The target is a DUF4258 domain-containing protein from Candidatus Woesearchaeota, possibly a single domain of it.

Target sequence: MSLRDKILGSEHVRERMEQRNISEKDIDAALNGEEISLDNGSTLRVGEVGDRHPSVVGDDITDYTVFNMTHKELVRYKRKHGAK

Starting nanobody, numbered sequentially along the chain: EVQLVESGGGLVEAGGSLRLSCVASGLTRSILYMAWFRQVPGQEREFVSHINLYIGLTYYADSVKGRFTISRDNAKNAMYLQMNELKPDDTAVYYCAAAPQSSDDSGKPESWDFWGQGTQVTVSS

Structure prediction before any mutation:
């Protein structure tokens, strides 16, 4: 089962997609995007669709979630964690 | 529906410290951000700090940077505000807030969907 199939098969993820206006195309953009390791061991995958940054967060242990990261938030995250 | 309950407020002398807690219940998996706001009677609620619960990114009002630290414990559905070097100007009712999605204007109270009832912090001279 691919990561894409796991994510898009999740009822929780589907609910967040509807709530947050995130399409399957947005999920594909995130999965093909930049992969960032988070401090808690999860992985953040960030796409770019126009001025939006559809994002997927999770790992094999916890459920995945999806949201739109703002450009300002992404820049701030990279500055805080990338400049070390 | 999400319910938020604050605790940890009280009376403290200037220069002292307090730690506030906010515990979320209900549909907590729908929450993406949590925040602290504060309010002095007769004034609008003032942004203090927020955190993205999933990536851990924090943001602070200039007036509290370096003195206050926001953190979260997702296992307990809890958020904390460690307040150090407290000043009389920090006296206010502190509110926990939560939102299910991002906003370009997180400093405004109307960008937040769920609110606690507040906890009083009083800093004496």
């Amino acid at each position: 089962m691919s990561l894409r199939d796991k994510i898009l098969g999740s009822e929780h993820v589907r609910e967040r997609m509807e709530q947050r206006n995130i399409s399957e195309k947005d999920i594909d953009a995130a999965l093909n995007g930049e992969e960032i390791s988070l401090d808690n061991g999860s992985t953040l995958r960030v796409g770019e669709v126009g001025d939006r940054h559809p994002s997927v967060v999770g790992d094999d242990i916890t459920d995945y979630t999806v949201f739109n990261m703002t450009h300002k938030e992404l820049v701030r995250y990279k500055r805080k964690h990338g400049a070390k | 529906e999400v319910q938020l309950v604050e605790s940890g407020g009280g009376l403290v002398e200037a220069g002292g410290s307090l730690r506030l807690s906010c515990v979320a219940s209900g549909l907590t998996r729908s929450i993406l951000y949590m925040a602290w706001f504060r309010q002095v009677p007769g004034q609008e609620r003032e942004f203090v700090s927020h955190i993205n619960l999933y990536i851990g990114l924090t943001y602070y009002a200039d007036s509290v940077k370096g003195r206050f630290t926001i953190s979260r414990d997702n296992a307990k559905n809890a958020m904390y505000l460690q307040m150090n070097e407290l000043k009389p100007d920090d006296t206010a009712v502190y509110y926990c807030a939560a939102a299910p999605q991002s906003s370009d204007d997180s400093g405004k109270p109307e960008s937040w969907d769920f609110w606690g009832q507040g906890t009083q912090v009083t800093v004496s001279s």

All structures and binding outcomes here are computer predictions, not measurements.

## Round 1

Problem: In the binder's CDR2, Y54 packs against target strand residue T65, and T58 hydrogen-bonds to target K80. Do Y54R and T58K together damage the interface?

Solution: Yes, predicted binding suffers badly, and the model finds no reliable pose. Losing the aromatic ring could be responsible, as could placing a positive charge near K80.

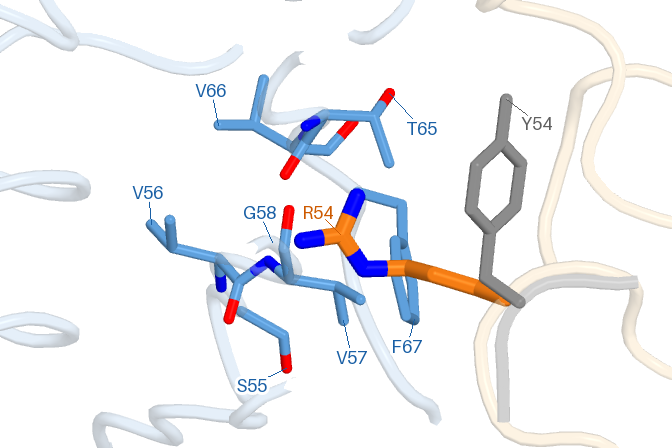
Y54R overlaid on the incumbent's pose near target T65 and F67, with the old side chain gray, the new one orange and target residues blue. Throughout, dashed lines are the polar contacts of just the one model drawn; the text counts only contacts that most of the models share.

## Round 2

Problem: Binder I55, in CDR2, nestles against target L38, L44, E73 and Y77, while Y54 touches T65. Is Y54F with I55L good or bad for binding?

Solution: Very bad, by prediction, with no dependable pose. Removing a hydroxyl and moving a methyl branch are small changes, so CDR2 may need a precise fit.

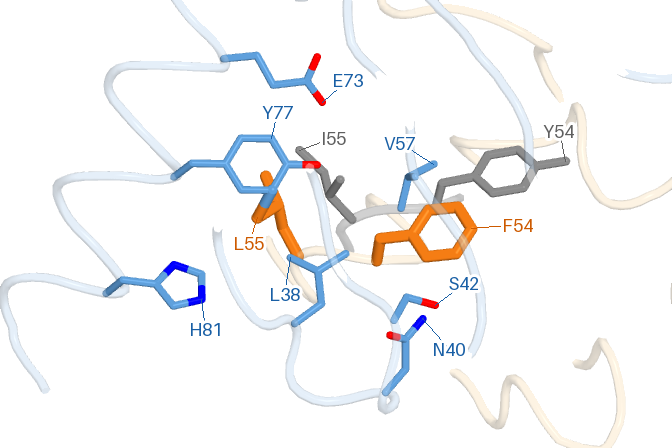
Y54F and I55L with target L38, V57, E73 and Y77.

## Round 3

Problem: Binder R29, in CDR1, packs against and hydrogen-bonds to target H12, and forms a salt bridge with D63. Which binds more strongly, R29Q or the incumbent?

Solution: Neither; they look equivalent in the model, and the incumbent stays. Q29 keeps only the packing on H12, suggesting that the arginine's polar contacts add little.

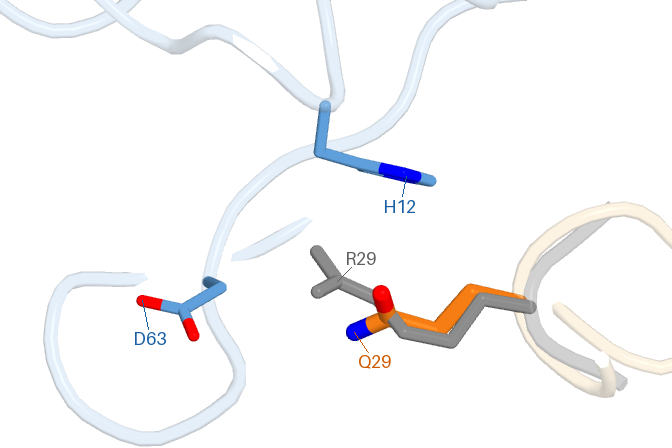
R29Q with target H12 and D63.

## Round 4

Problem: In CDR2, binder N52 hydrogen-bonds to target E73, and I55 lies against L38, L44, E73 and Y77. Do N52I and I55A harm the interface?

Solution: Yes, computed binding falls sharply, and the docking becomes uncertain. Alanine probably leaves a largely hydrophobic patch underfilled, while isoleucine at 52 cannot hydrogen-bond through its side chain.

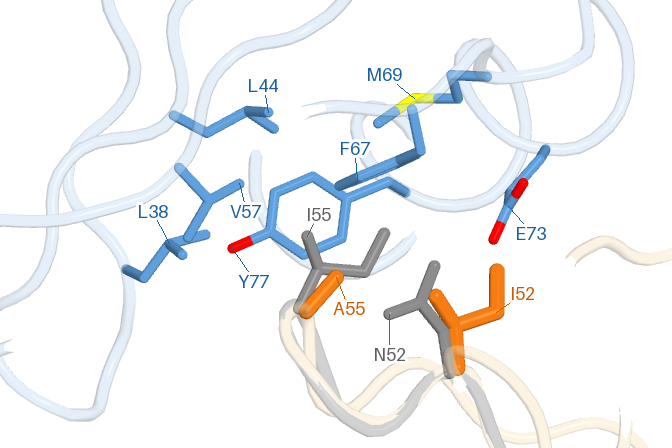
N52I and I55A overlaid on the incumbent's pose, with target L38, L44, E73 and Y77.

## Round 5

Problem: Binder R29 engages target H12 and D63, while Q101, in CDR3, grazes Q19 and R20. Is R29H with Q101E good or bad?

Solution: Bad: predicted binding is weaker, with no trustworthy pose. Round 3 suggests the charge at 29 is dispensable, so the histidine's shape or the new acid may be responsible, but the contacts do not say which.

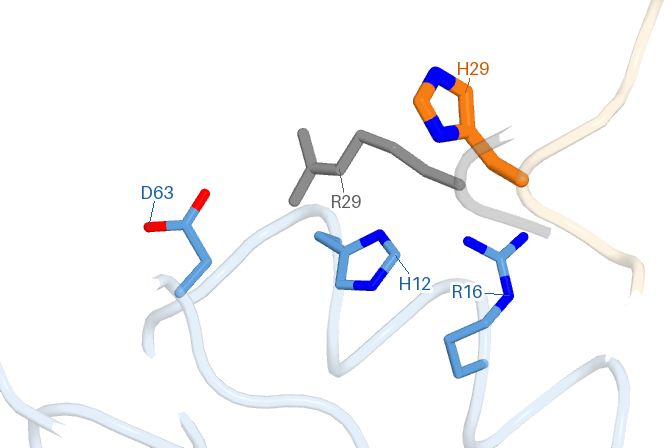
R29H with target H12, R16 and D63.

## Round 6

Problem: Binder L57, in CDR2, rests on E73, R76 and Y77 of a target helix. How does L57K rank against the incumbent?

Solution: The incumbent is predicted to bind far more strongly, and the variant has no settled pose. Lysine probably loses leucine's compact hydrophobic packing and brings a positive charge near R76.

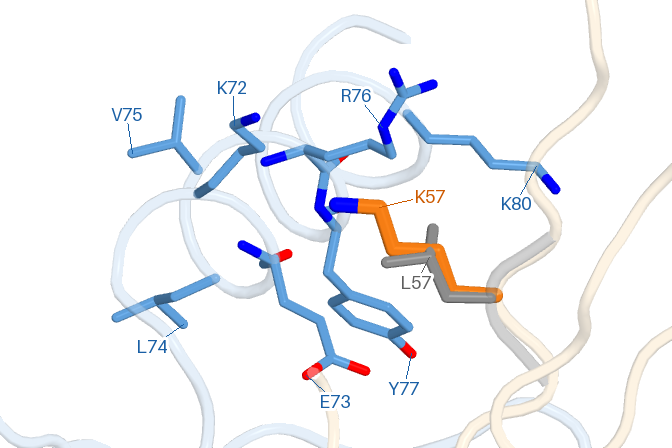
L57K overlaid on the incumbent's pose, with target E73, R76, Y77 and K80.

## Round 7

Problem: Binder Y33, in CDR1, packs against and hydrogen-bonds to target E73. Does Y33R damage the interface?

Solution: No, predicted binding holds about level, and the incumbent stays. R33 makes no stable target contact, and binder N52 loses its bond to E73. CDR3 may compensate: S102 now hydrogen-bonds to E73, and D104 both bonds to and packs against target T70.

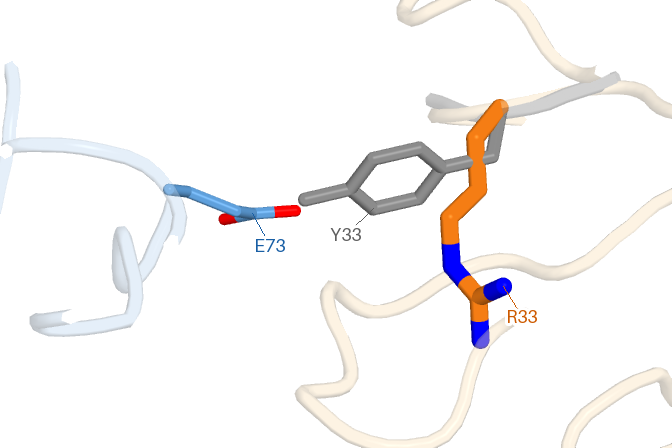
Y33R with target E73.

## Round 8

Problem: Binder I55 contacts target L38, L44, E73 and Y77. Is I55L alone good or bad?

Solution: Very bad in the model, which cannot place the binder reliably. Leucine matches isoleucine in size and hydrophobicity, so the patch probably needs isoleucine's branching near the backbone. This substitution could account for round 2 by itself.

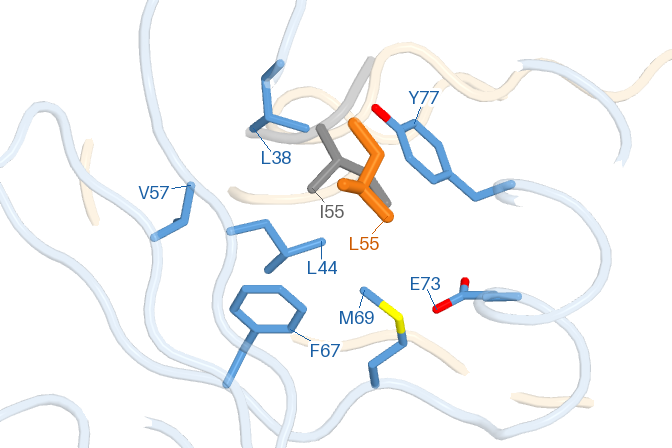
I55L with target L38, L44, M69 and Y77.

## Round 9

Problem: Binder N52 hydrogen-bonds to target E73, and P100, in CDR3, makes a backbone hydrogen bond to R20. Which binds more strongly, N52Q with P100L or the incumbent?

Solution: The variant is predicted to be stronger and becomes the incumbent. Q52 only brushes target F67 and E73, while L100 keeps the backbone bond. Binder Y54 gains packing on F67, and Q101 bonds to the backbone of target Q19. The loops may seat better, though neither substitution can be credited alone.

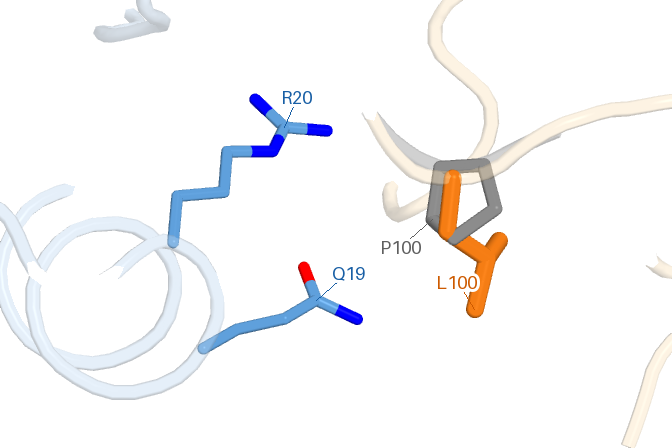
P100L with target Q19 and R20.

## Round 10

Problem: In CDR1, the backbone of binder S30 hydrogen-bonds to target R20, and L32 packs against strand residue F67. Do S30N and L32V hurt the interface?

Solution: Yes, modelled binding drops steeply, and no clear pose emerges. The shorter valine may not reach F67, or asparagine may disturb the loop near R20.

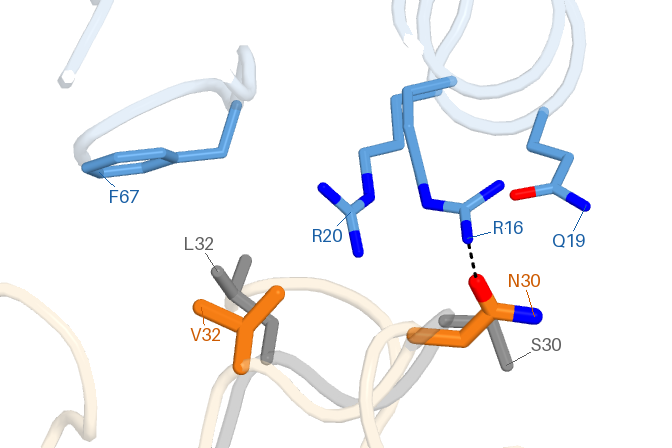
S30N and L32V with target R16, R20 and F67.

## Round 11

Problem: With binder S30 bonded to target R20 and L32 against F67, is S30G with L32R good or bad?

Solution: Very bad, by prediction, and the pose is unresolved. Glycine may loosen CDR1, while arginine would put a positive charge on a hydrophobic contact near target R16 and R20.

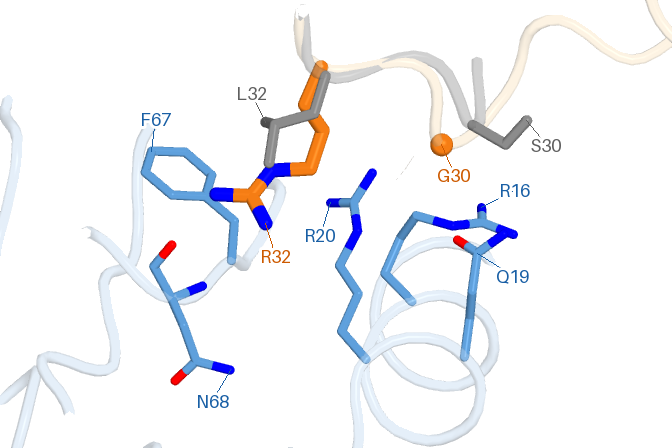
S30G and L32R overlaid on the incumbent's pose, with target R16, R20 and F67.

## Round 12

Problem: Binder S30 bonds to target R20, and I55 now sits against L38, L44, M69 and Y77. How does S30W with I55E rank against the incumbent?

Solution: The incumbent is far stronger in the model, and the variant lacks a credible pose. Burying an acid among hydrophobic side chains is probably costly, and tryptophan may also crowd CDR1.

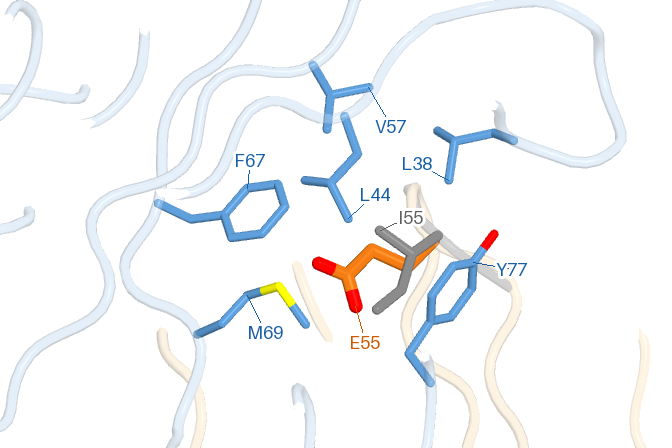
I55E overlaid on the incumbent's pose, with target L38, L44, M69 and Y77.

## Round 13

Problem: Binder L32 leans on target F67, and Y33 packs against and bonds to E73. Do L32R and Y33S damage the interface?

Solution: Yes, predicted binding suffers severely, with no reliable docking. Since Y33 proved replaceable in round 7, suspicion falls on L32R, though serine need not behave as arginine did at 33.

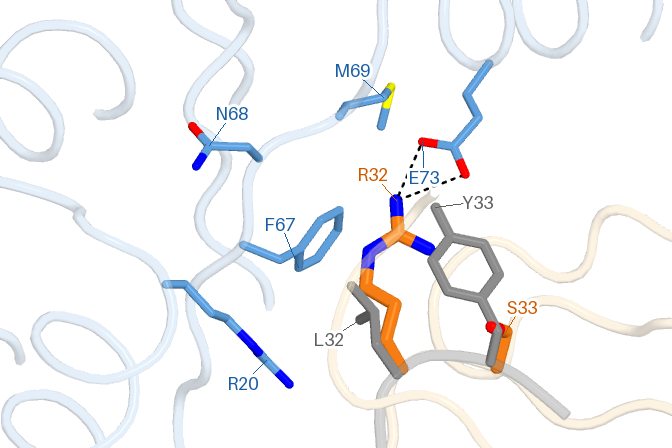
L32R and Y33S with target R20, F67 and E73.

## Round 14

Problem: Binder S102, in CDR3, hydrogen-bonds to the backbone of target strand residue N68. Is S102T good or bad?

Solution: Good: predicted binding improves, and S102T is carried forward. T102 keeps that bond, while binder Q101 loses its bond to target Q19. The contacts do not explain the gain, but threonine's branching may steady the loop.

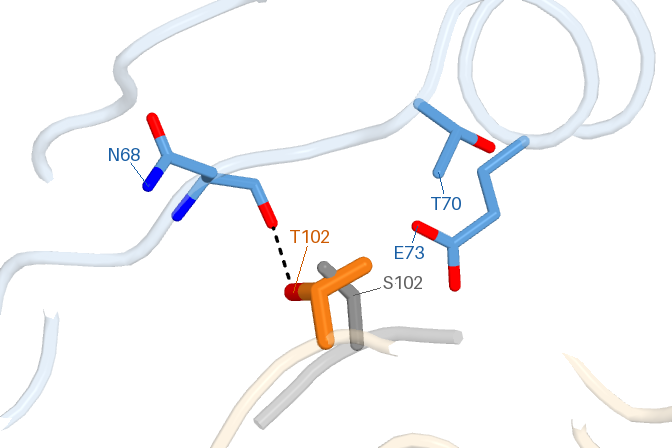
S102T with target N68, T70 and E73.

## Round 15

Problem: Binder L32 now packs against target R20 and F67, while L100 packs against Q19 and bonds to R20 through its backbone. Which binds more strongly, L32D with L100A or the incumbent?

Solution: The incumbent, by a wide predicted margin. D32 forms salt bridges with target R16 and R20, and binder Y54 and the R29 backbone gain hydrogen bonds to R16. However, A100 has no lasting contact, R29 loses its salt bridge to D63, and T102 loses its bond to N68. The new polar contacts apparently cannot replace the leucines' packing and CDR3's hold.

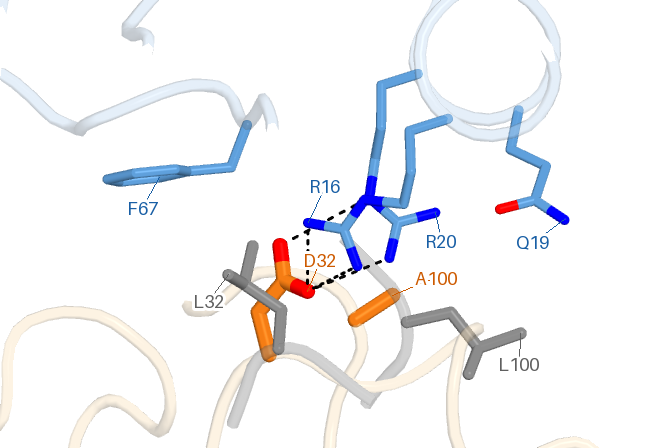
L32D and L100A with target R16, Q19, R20 and F67.

## Round 16

Problem: Binder Y33 engages target E73, and Y54 lies against T65 and F67. Do Y33V and Y54F harm the interface?

Solution: Yes, computed binding is much weaker, and the pose is uncertain. Valine cannot keep the side-chain bond to E73, but round 7 tolerated that loss. The shape at 33 or the hydroxyl at 54 may matter instead.

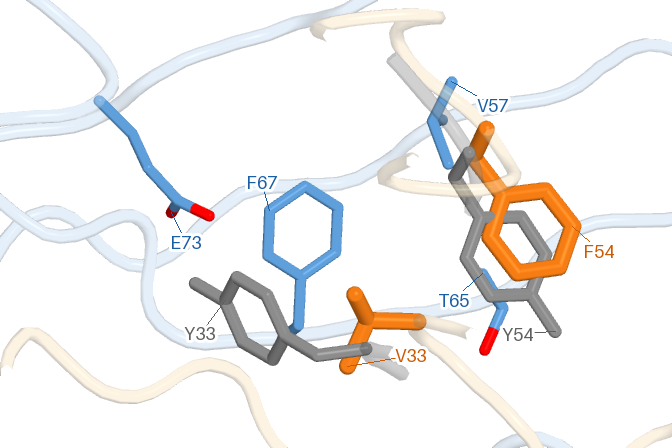
Y33V and Y54F with target T65, F67 and E73.

## Round 17

Problem: In CDR3, binder Q101 skims target Q19 and R20, and S103 has no consistent contact. Is Q101N with S103T good or bad?

Solution: Good: predicted binding strengthens, and the pair is kept. N101 hydrogen-bonds to the backbone of Q19 and packs against R20, while T103 lightly touches target T70. The shorter amide may fit this helix better, although the substitutions were not tested separately.

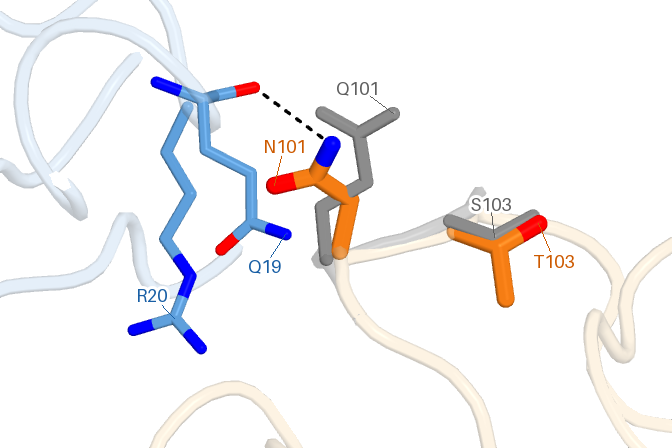
Q101N and S103T with target Q19 and R20.

## What this target wants

The best design carries N52Q, P100L, Q101N, S102T and S103T. It is predicted to bind far better than the starting nanobody, with a confidently modelled interface.

Final sequence: EVQLVESGGGLVEAGGSLRLSCVASGLTRSILYMAWFRQVPGQEREFVSHIQLYIGLTYYADSVKGRFTISRDNAKNAMYLQMNELKPDDTAVYYCAAALNTTDDSGKPESWDFWGQGTQVTVSS

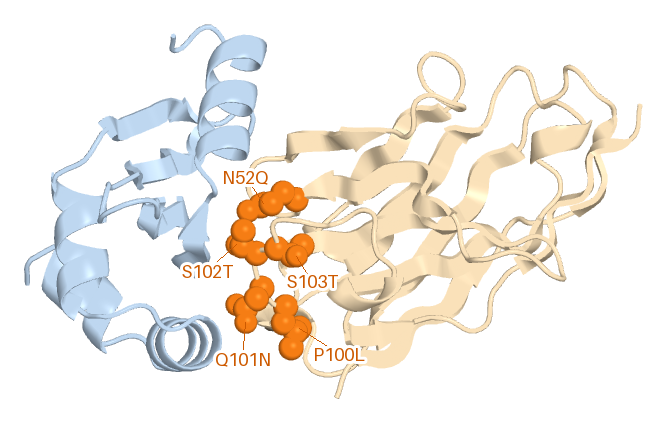
The final complex, with the target pale blue, the binder pale orange and the side chains that differ from the start as orange spheres.

The predictions favor preserving the binder's hydrophobic contacts: I55 against target L44, M69 and Y77, and L57 against E73 and R76. Binder L32 and Y54, which share target F67, and S30, whose backbone bonds to R20, also appear worth keeping, though they were changed only in pairs. Positions 29 and 33 have some latitude, accepting glutamine and arginine respectively.

In CDR3, the predictions favor leucine at 100 against target Q19, asparagine at 101 bonding to the Q19 backbone, and threonine at 102 bonding to the N68 backbone. Of these, only S102T was tested alone.

They disfavor charged side chains at 32, 55 and 57, trading packing for salt bridges, and replacing I55 even with leucine.